# Binder design notes: molybdenum cofactor biosynthesis protein MoaE

The target was the molybdenum cofactor biosynthesis protein MoaE from Sphingomonadales; the sequence may be one domain of it.

Target sequence: MMPIVARLEPGPLKPDAELAAFLDNLDGEGAVVTFVGVARPTARDGQSVNGLFLDHYPGMTETTLRDIASACAAKHGDLAIRVAHRSGHVVPGEPIVFTAVAATHRGAAFDAASELMDRLKSEAAFWKREDRADGSVWIEPSAEDRAALEKWSDNARDR

Starting design, a 75-residue minibinder and the first template: MKVSKWLARNLIRLAIKFARKQGNKIKDITVEEGEKEAFLYLLDKNGEALVALAFIVDSADYLYELAEEFKKEVR

This is the structural model for those sequences.
């Protein structure tokens, strides 16, 4: 049984501590893929960003993170997965997400890590506020993010 | 940037420690750049990845620097 850990971190995310905890719990896995996402210093329109606020739905967001991680592990062969996602105020350059996947073989680890990151970007329920020099802007999910979500939708509406 | 390089260094050290604890010998450390990320691999004698670390970075330059730095350490 491979461990699945998914958590929200309201304070500063510490990816080295997350990786250490992940590695300490492994049992015989040979391939590890870890991914650290950081806050960008510029908005989509090129303006400087002074800060980012990641708001969430209490309980639901963390459950969604865990459900995504569990589904990826089951799909790709019972992998070990750890996800830690920042919430609250973040400055540019700070880590906002840590993921780690461990598997016997590199291919499975990369495939699962790739799907995990895609689903976290599109399915994690965060409202984002960018704090800029000229004011704060709430960011809606992009059309690309919405299209990714529809790709995973069931096909209950056959035509 | 200084925090990102420091964090990457710590992550690489943890990966090296893990690979050694598993009884593996690290033969090479390489960097591969993708579209949105860069990868750092710890490789065995057969070129197979023992550990892979992926980073979203503005520039992969410091990863190449760290790879050369740690190659000396693992030999």
């Amino acid at each position: 049984m491979m461990p699945i850990v998914a958590r929200l971190e309201p304070g500063p995310l510490k990816p080295d501590a997350e990786l250490a905890a992940f590695l300490d719990n492994l049992d015989g896995e040979g391939a590890v893929v870890t991914f650290v996402g950081v806050a960008r210093p510029t908005a989509r329109d090129g303006q400087s960003v002074n800060g980012l606020f990641l708001d969430h739905y209490p309980g639901m967001t963390e459950t969604t993170l865990r459900d995504i991680a569990s589904a990826c592990a089951a799909k790709h062969g019972d992998l070990a997965i750890r996800v830690a996602h920042r919430s609250g105020h973040v400055v540019p350059g700070e880590p906002i997400v840590f993921t780690a996947v461990a598997a016997t073989h590199r291919g499975a680890a990369f495939d699962a890590a790739s799907e995990l990151m895609d689903r976290l970007k599109s399915e994690a329920a965060f409202w984002k506020r960018e704090d800029r020099a000229d004011g704060s802007v709430w960011i809606e999910p992009s059309a690309e993010d919405r299209a990714a979500l529809e790709k995973w939708s069931d096909n209950a509406r056959d035509r | 940037m200084k925090v990102s390089k420091w964090l990457a260094r710590n992550l690489i050290r943890l990966a090296i420690k893990f690979a050694r604890k598993q009884g593996n010998k690290i033969k090479d450390i390489t960097v591969e750049e993708g579209e949105k990320e860069a990868f750092l691999y710890l490789l065995d004698k057969n070129g197979e990845a023992l550990v892979a670390l992926a980073f979203i970075v503005d520039s992969a330059d410091y990863l190449y620097e760290l790879a050369e730095e740690f190659k000396k350490e693992v030999r």

No binding was ever measured here: the structures and the outcomes alike were computed predictions.

## 1. Leu7 and Phe18

Carrying phenylalanine in place of Leu7 and leucine in place of Phe18, the binder was probably weaker than the template. Both residues sat in the binder's first helix. Neither the template nor the mutant could be placed reliably on the target, so there were no contacts to explain the drop. The template stayed as it was.

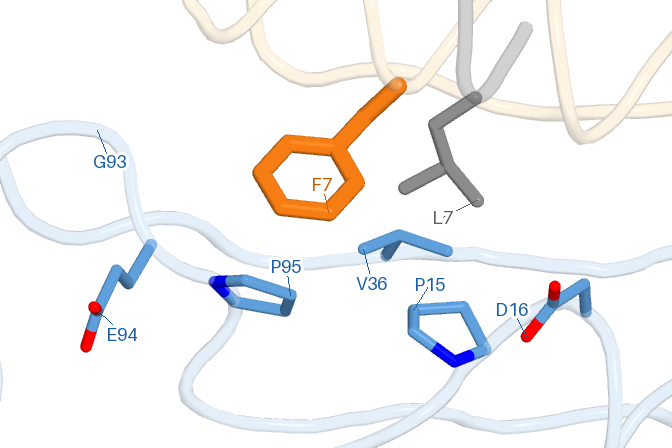
Phenylalanine in place of Leu7, near target residues Pro15, Asp16, Val36, Gly93, Glu94 and Pro95; the old side chain is gray, the new one orange and the target blue. These views use one predicted model apiece and draw its polar contacts as dashes; the text follows the consensus of the predictions, so the two can differ.

## 2. Leu14 and Tyr41

Once methionine in place of Leu14 and tryptophan in place of Tyr41 were in the sequence, affinity was predicted to be lower. Leu14 was in the first helix and Tyr41 in the second strand. The model again gave no dependable placement before or after, so the cause stayed open. Neither change was kept.

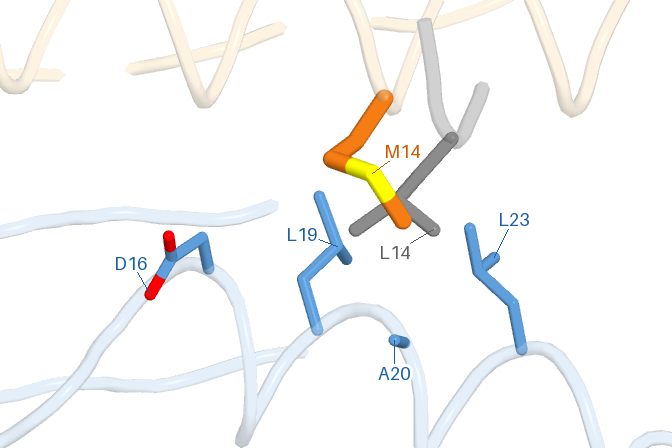
Methionine in place of Leu14, near target residues Asp16, Leu19, Ala20 and Leu23.

## 3. Leu11 and Phe18

With phenylalanine in place of Leu11 and valine in place of Phe18, predicted binding weakened. Both changes were in the first helix, and the second gave Phe18 another smaller, non-aromatic replacement. With no trustworthy placement on either side, the contacts could not say which change mattered. The template was unchanged.

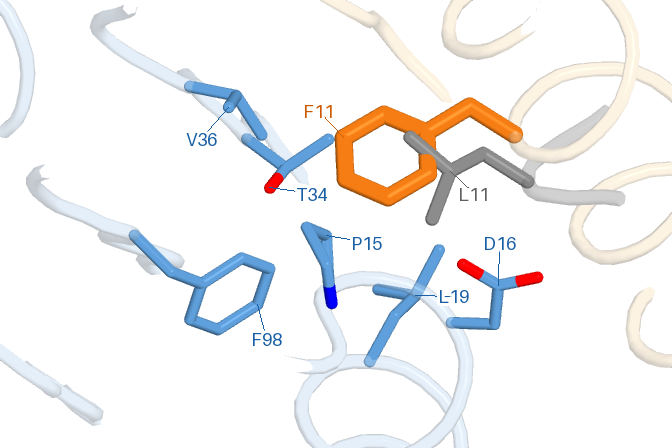
Phenylalanine in place of Leu11, near target residues Pro15, Asp16, Leu19, Thr34, Val36 and Phe98.

## 4. Val51 and Ile56

Carrying leucine in place of Val51 and leucine in place of Ile56, the binder was probably stronger than the template. Both positions were in the third strand. In the mutant, Leu51 rested against the target's Val32, while Leu56 only grazed Val36. Two greasy side chains meeting was plausible chemistry, but the old template had no reliable placement to compare, so the gain could not be pinned to either change. Both were carried forward.

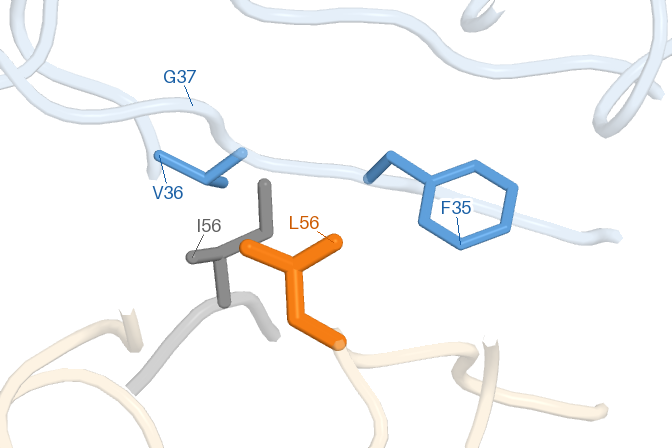
Leucine in place of Ile56, near target residues Phe35, Val36 and Gly37.

## 5. Glu37 and Leu53

Once phenylalanine in place of Glu37 and phenylalanine in place of Leu53 were in the sequence, affinity was predicted to be lower. In the template, Glu37 in the second strand lay against the target's Phe35, and Leu53 in the third strand lay against Thr34. The mutant lost any dependable placement. The added aromatic bulk may have fitted poorly, though the two changes could not be separated. The template stayed.

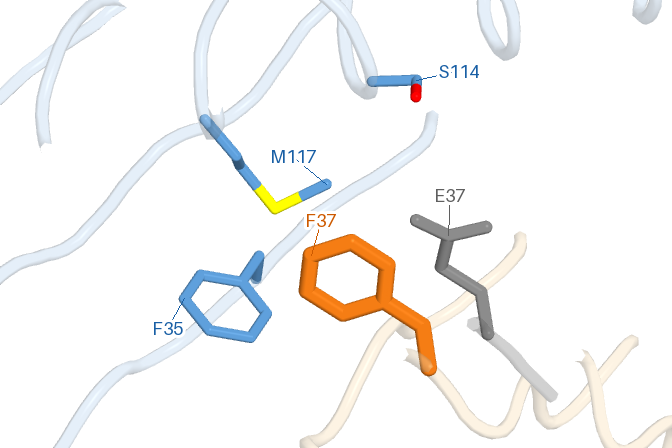
Phenylalanine in place of Glu37, near target residues Phe35, Ser114 and Met117.

## 6. Leu7 and Glu37

With methionine in place of Leu7 and alanine in place of Glu37, predicted binding weakened greatly. Leu7, in the first helix, had rested on the target's Pro15, and Glu37 on Phe35. Neither contact could be traced in the mutant, which had no reliable placement. Alanine's short side chain probably reached less of Phe35, but methionine may have contributed as well. Neither change was kept.

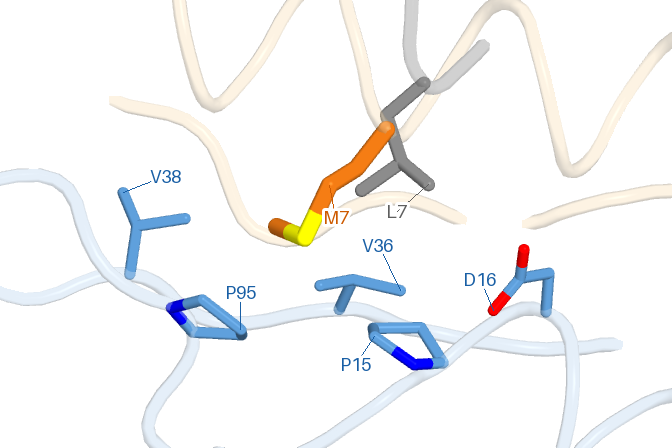
Methionine in place of Leu7, near target residues Pro15, Asp16, Val36, Val38 and Pro95.

## 7. Ala54 and Tyr62

Carrying glycine in place of Ala54 and arginine in place of Tyr62, the binder was probably much stronger than the template. Ala54, in the third strand, had paired backbone to backbone with the target's Thr34 and touched Phe35. Gly54 gave up the Phe35 contact but paired with both Thr34 and Val36. Elsewhere, the binder's Asn10 gained a hydrogen bond to Asp16, and Phe55 a contact with Val36. Position 62, in the second helix, had no steady target contact before or after. Glycine's lack of a side chain may have let the strands pair more fully. Both changes were carried forward.

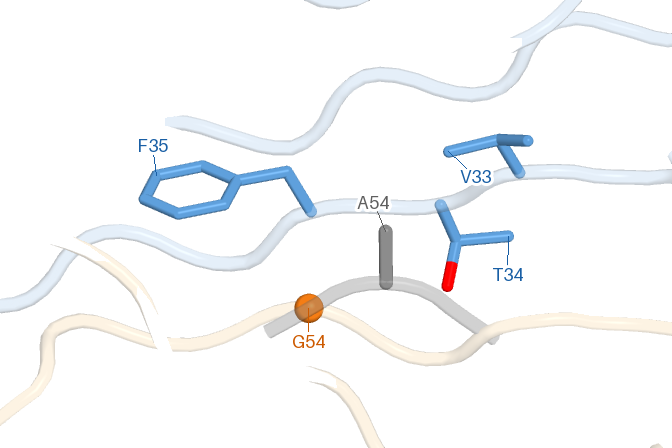
Glycine in place of Ala54, near target residues Val33, Thr34 and Phe35.

## 8. Ala52 and Leu53

Once valine in place of Ala52 and phenylalanine in place of Leu53 were in the sequence, affinity was predicted to be far lower. Ala52 had paired by backbone with the target's Val32 and Thr34 and nestled against Val33 and Phe110. Val52 kept only the Val32 pairing and the Phe110 contact. Phe53 still touched Thr34 and added Leu19, yet Gly54 lost its pairing with Val36. The extra bulk probably disturbed the strand. The template stayed.

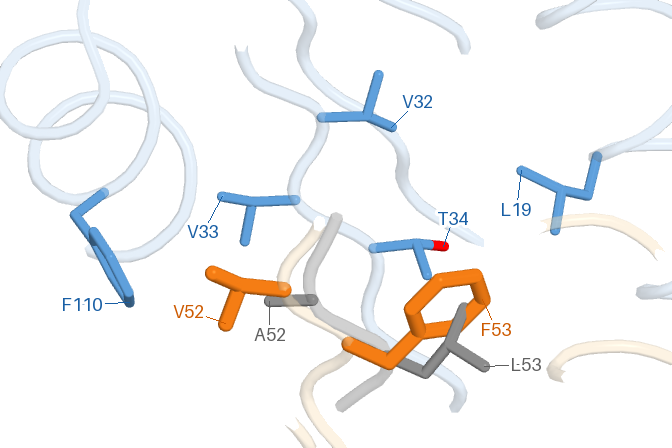
Valine in place of Ala52 and phenylalanine in place of Leu53, near target residues Leu19, Val32, Val33, Thr34 and Phe110.

## 9. Leu51 and Val74

With valine in place of Leu51 and isoleucine in place of Val74, predicted binding weakened greatly. Val51 still rested on the target's Val32, and position 74, in the second helix, had no steady target contact either way. Met1 lost its contacts with Pro92 and Gly93, and Phe55 its contact with Val36, while Lys2 and Val3 gained contacts with Val38 and Val36. These shifts did not clearly explain so large a drop. Neither change was kept.

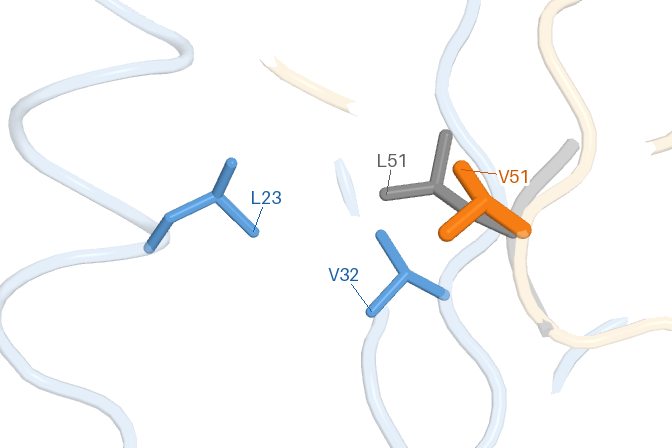
Valine in place of Leu51, near target residues Leu23 and Val32.

## 10. Leu51 and Leu53

Carrying valine in place of Leu51 and tyrosine in place of Leu53, the binder was probably much weaker than the template. This time Val51 made only slight contact with the target's Val32. Tyr53 kept Thr34 and reached Leu19 as well, but Phe55 came away from Val36. The larger ring at position 53 may have pushed the strand out of its best fit, though Val51 could have shared the blame. The template stayed.

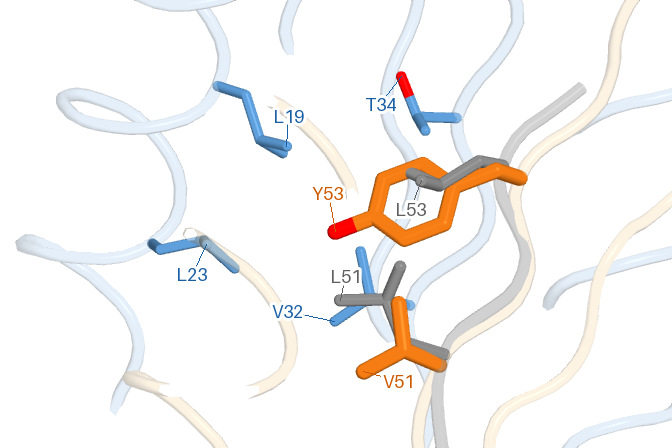
Tyrosine in place of Leu53 and valine in place of Leu51, near target residues Leu19, Leu23, Val32 and Thr34.

## 11. Tyr41 and Ala52

Once glutamate in place of Tyr41 and lysine in place of Ala52 were in the sequence, affinity was predicted to be lower. Tyr41, in the second strand, had rested on the target's Phe110, and Glu41 had no steady contact. Lys52 kept its backbone pairing with Val32 and Thr34 and its contacts with Val33 and Phe110. Losing an aromatic partner for Phe110 was a likely cost, but not one isolated from the lysine. Neither change was kept.

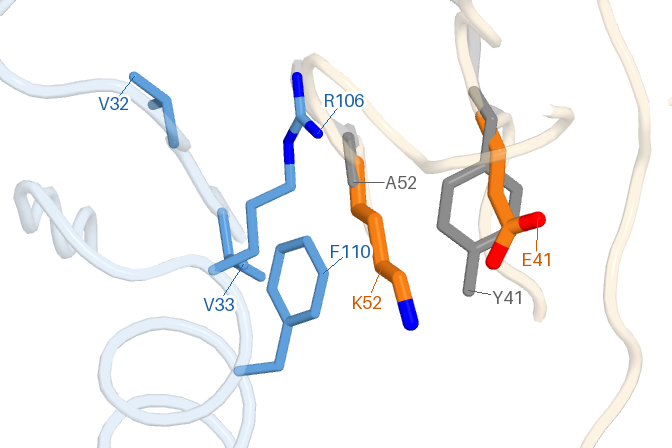
Lysine in place of Ala52 and glutamate in place of Tyr41, near target residues Val32, Val33, Arg106 and Phe110.

## 12. Leu51 and Leu56

With valine in place of Leu51 and glutamate in place of Leu56, predicted binding improved. Val51 still rested on the target's Val32. Leu56 had touched only Phe35; Glu56 touched Phe35, Gly37, Val38 and Arg40, paired by backbone with Val36, hydrogen-bonded through its side chain to the backbone of Val38, and formed a salt bridge with Arg40. The attraction between opposite charges was the likeliest reason, although the changes came together. Both were carried forward, which returned position 51 to its starting residue.

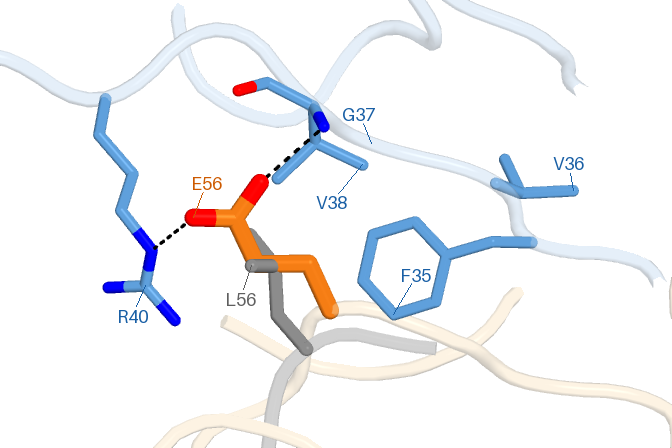
Glutamate in place of Leu56, near target residues Phe35, Val36, Gly37, Val38 and Arg40.

## 13. Leu14 and Leu50

Carrying alanine in place of Leu14 and phenylalanine in place of Leu50, the binder was probably about the same as the template. Leu14 had touched the target's Asp16, Leu19 and Ala20; Ala14 kept only Leu19. Phe50, in the third strand, kept its backbone pairing with Val32. The bond at position 50 came from the backbone, which may be why the new side chain left it intact. The template stayed.

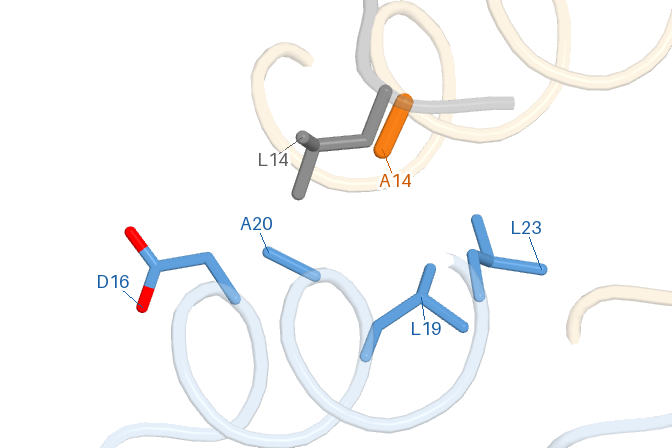
Alanine in place of Leu14, near target residues Asp16, Leu19, Ala20 and Leu23.

## 14. Gly54 and Glu56

Once proline in place of Gly54 and proline in place of Glu56 were in the sequence, affinity was predicted to be far lower. Gly54 had paired by backbone with the target's Thr34 and Val36, and Glu56 with Val36, alongside its salt bridge to Arg40. The mutant had no reliable placement. Proline has no backbone N–H to offer a hydrogen bond, which probably undermined the strand pairing. Neither change was kept.

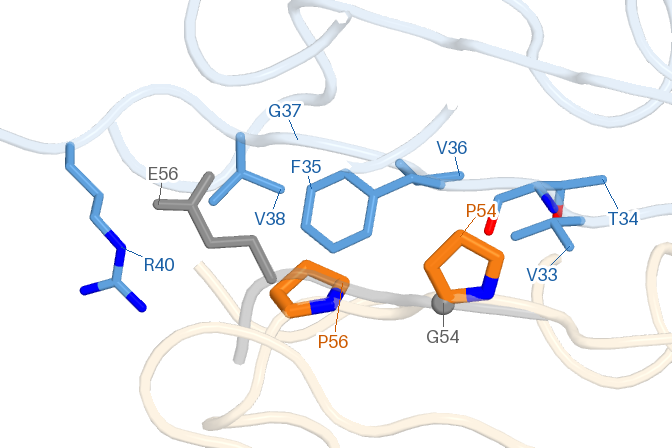
Proline in place of Glu56 and of Gly54, laid onto the earlier design's pose, near target residues Val33, Thr34, Phe35, Val36, Gly37, Val38 and Arg40.

## 15. Glu37 and Phe39

With glutamine in place of Glu37 and leucine in place of Phe39, predicted binding held about steady. Both positions were in the second strand. Gln37 still lay against the target's Phe35, and Leu39 swapped Phe35 for Phe110. Glu48 also lost its contact and salt bridge with Arg106. Glutamine is close to glutamate in size, so the charge at position 37 probably mattered little. The template stayed.

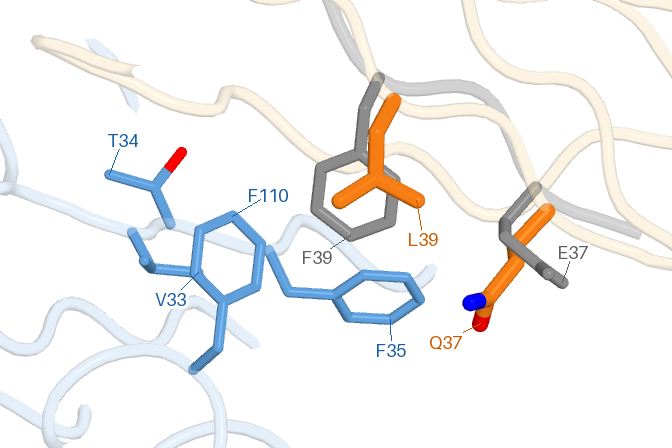
Leucine in place of Phe39 and glutamine in place of Glu37, near target residues Val33, Thr34, Phe35 and Phe110.

## 16. Leu11 and Phe55

Carrying lysine in place of Leu11 and glutamate in place of Phe55, the binder was probably much weaker than the template. Leu11 had rested on the target's Asp16 and Leu19, and Phe55 on Val36. The mutant could not be placed dependably. Charged groups were probably poor substitutes for greasy ones beside Leu19 and Val36, though the pair did not show which change cost more. Neither was kept.

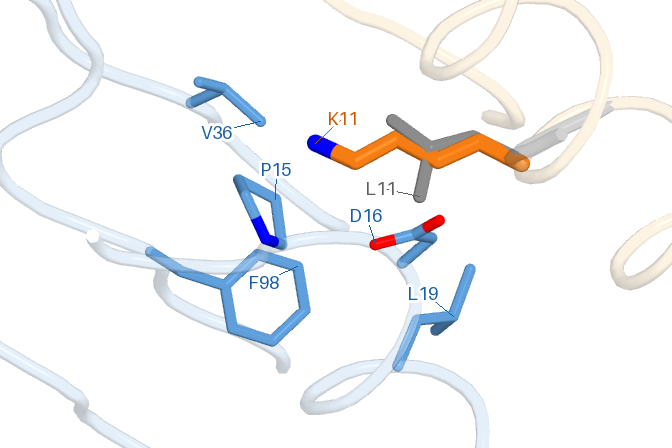
Lysine in place of Leu11, laid onto the earlier design's pose, near target residues Pro15, Asp16, Leu19, Val36 and Phe98.

## 17. Leu14 and Glu48

Once lysine in place of Leu14 and lysine in place of Glu48 were in the sequence, affinity was predicted to be about unchanged. Lys14 kept contact with the target's Asp16 and Ala20 but lost Leu19. Glu48, in a loop, had formed a salt bridge with Arg106; Lys48 had no steady contact. Lysine's charge was opposite to that of Asp16, which may have offset some of the loss. The template stayed.

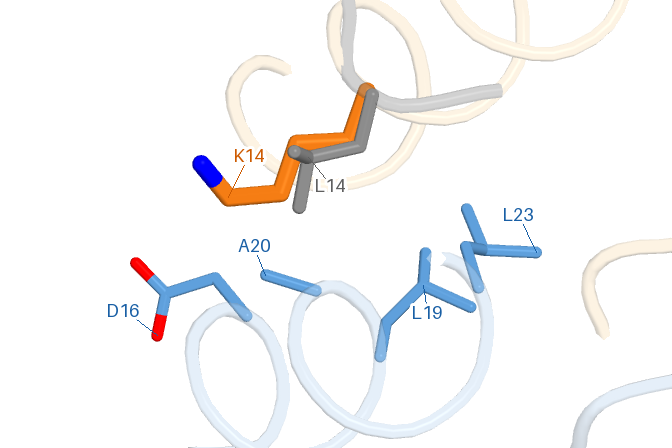
Lysine in place of Leu14, near target residues Asp16, Leu19, Ala20 and Leu23.

## Final design

The overall best was the template from mutant 12. It differed from the start by glycine at 54, glutamate at 56 and arginine at 62, and was predicted to bind far more strongly.

Final sequence: MKVSKWLARNLIRLAIKFARKQGNKIKDITVEEGEKEAFLYLLDKNGEALVALGFEVDSADRLYELAEEFKKEVR

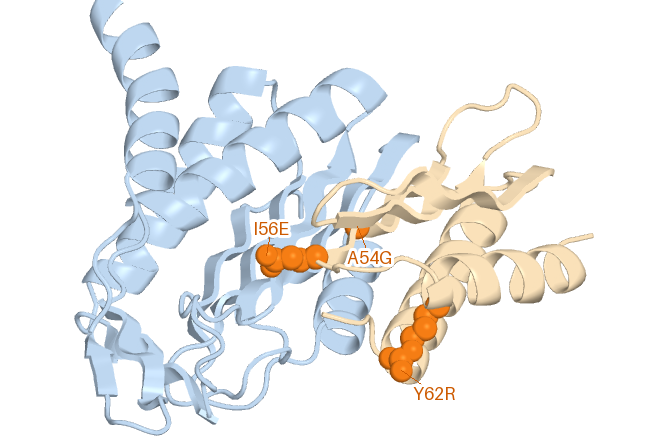
The whole final complex, with the target pale blue, the binder pale orange and the side chains that differ from the start shown as orange spheres.

## What this target wanted from a binder

The predictions favored a third binder strand, residues 50 to 56, lying along the target's Val32 to Val36 and paired by backbone. They favored glycine at 54 and disfavored proline at 54 and 56 together. At 52, small alanine was preferred: valine and lysine each appeared only in weaker pairs. At 53, leucine outlasted phenylalanine and tyrosine, also tested only in pairs. Phe55 suited Val36, and glutamate there came with a large loss, shared with Lys11.

Position 56 favored an acid facing Arg40. Its partner, Val51, had appeared in two much weaker mutants, so the credit leaned toward Glu56 without being proven.

The first helix favored greasy side chains at 7, 11 and 18, facing Pro15, Leu19 and Leu23; every replacement tried there came in a weaker pair. Position 14 was more forgiving, since alanine and lysine both held steady.

In the second strand, Tyr41 against Phe110 was worth keeping. Position 37 accepted glutamine, but phenylalanine and alanine appeared only in weaker pairs; leucine was tolerated at 39. The salt bridge from Glu48 to Arg106 looked dispensable.

The things to avoid, on these predictions, were proline in the pairing strand, extra bulk at 52 and 53, and charge in place of the greasy contacts at 11 and 55.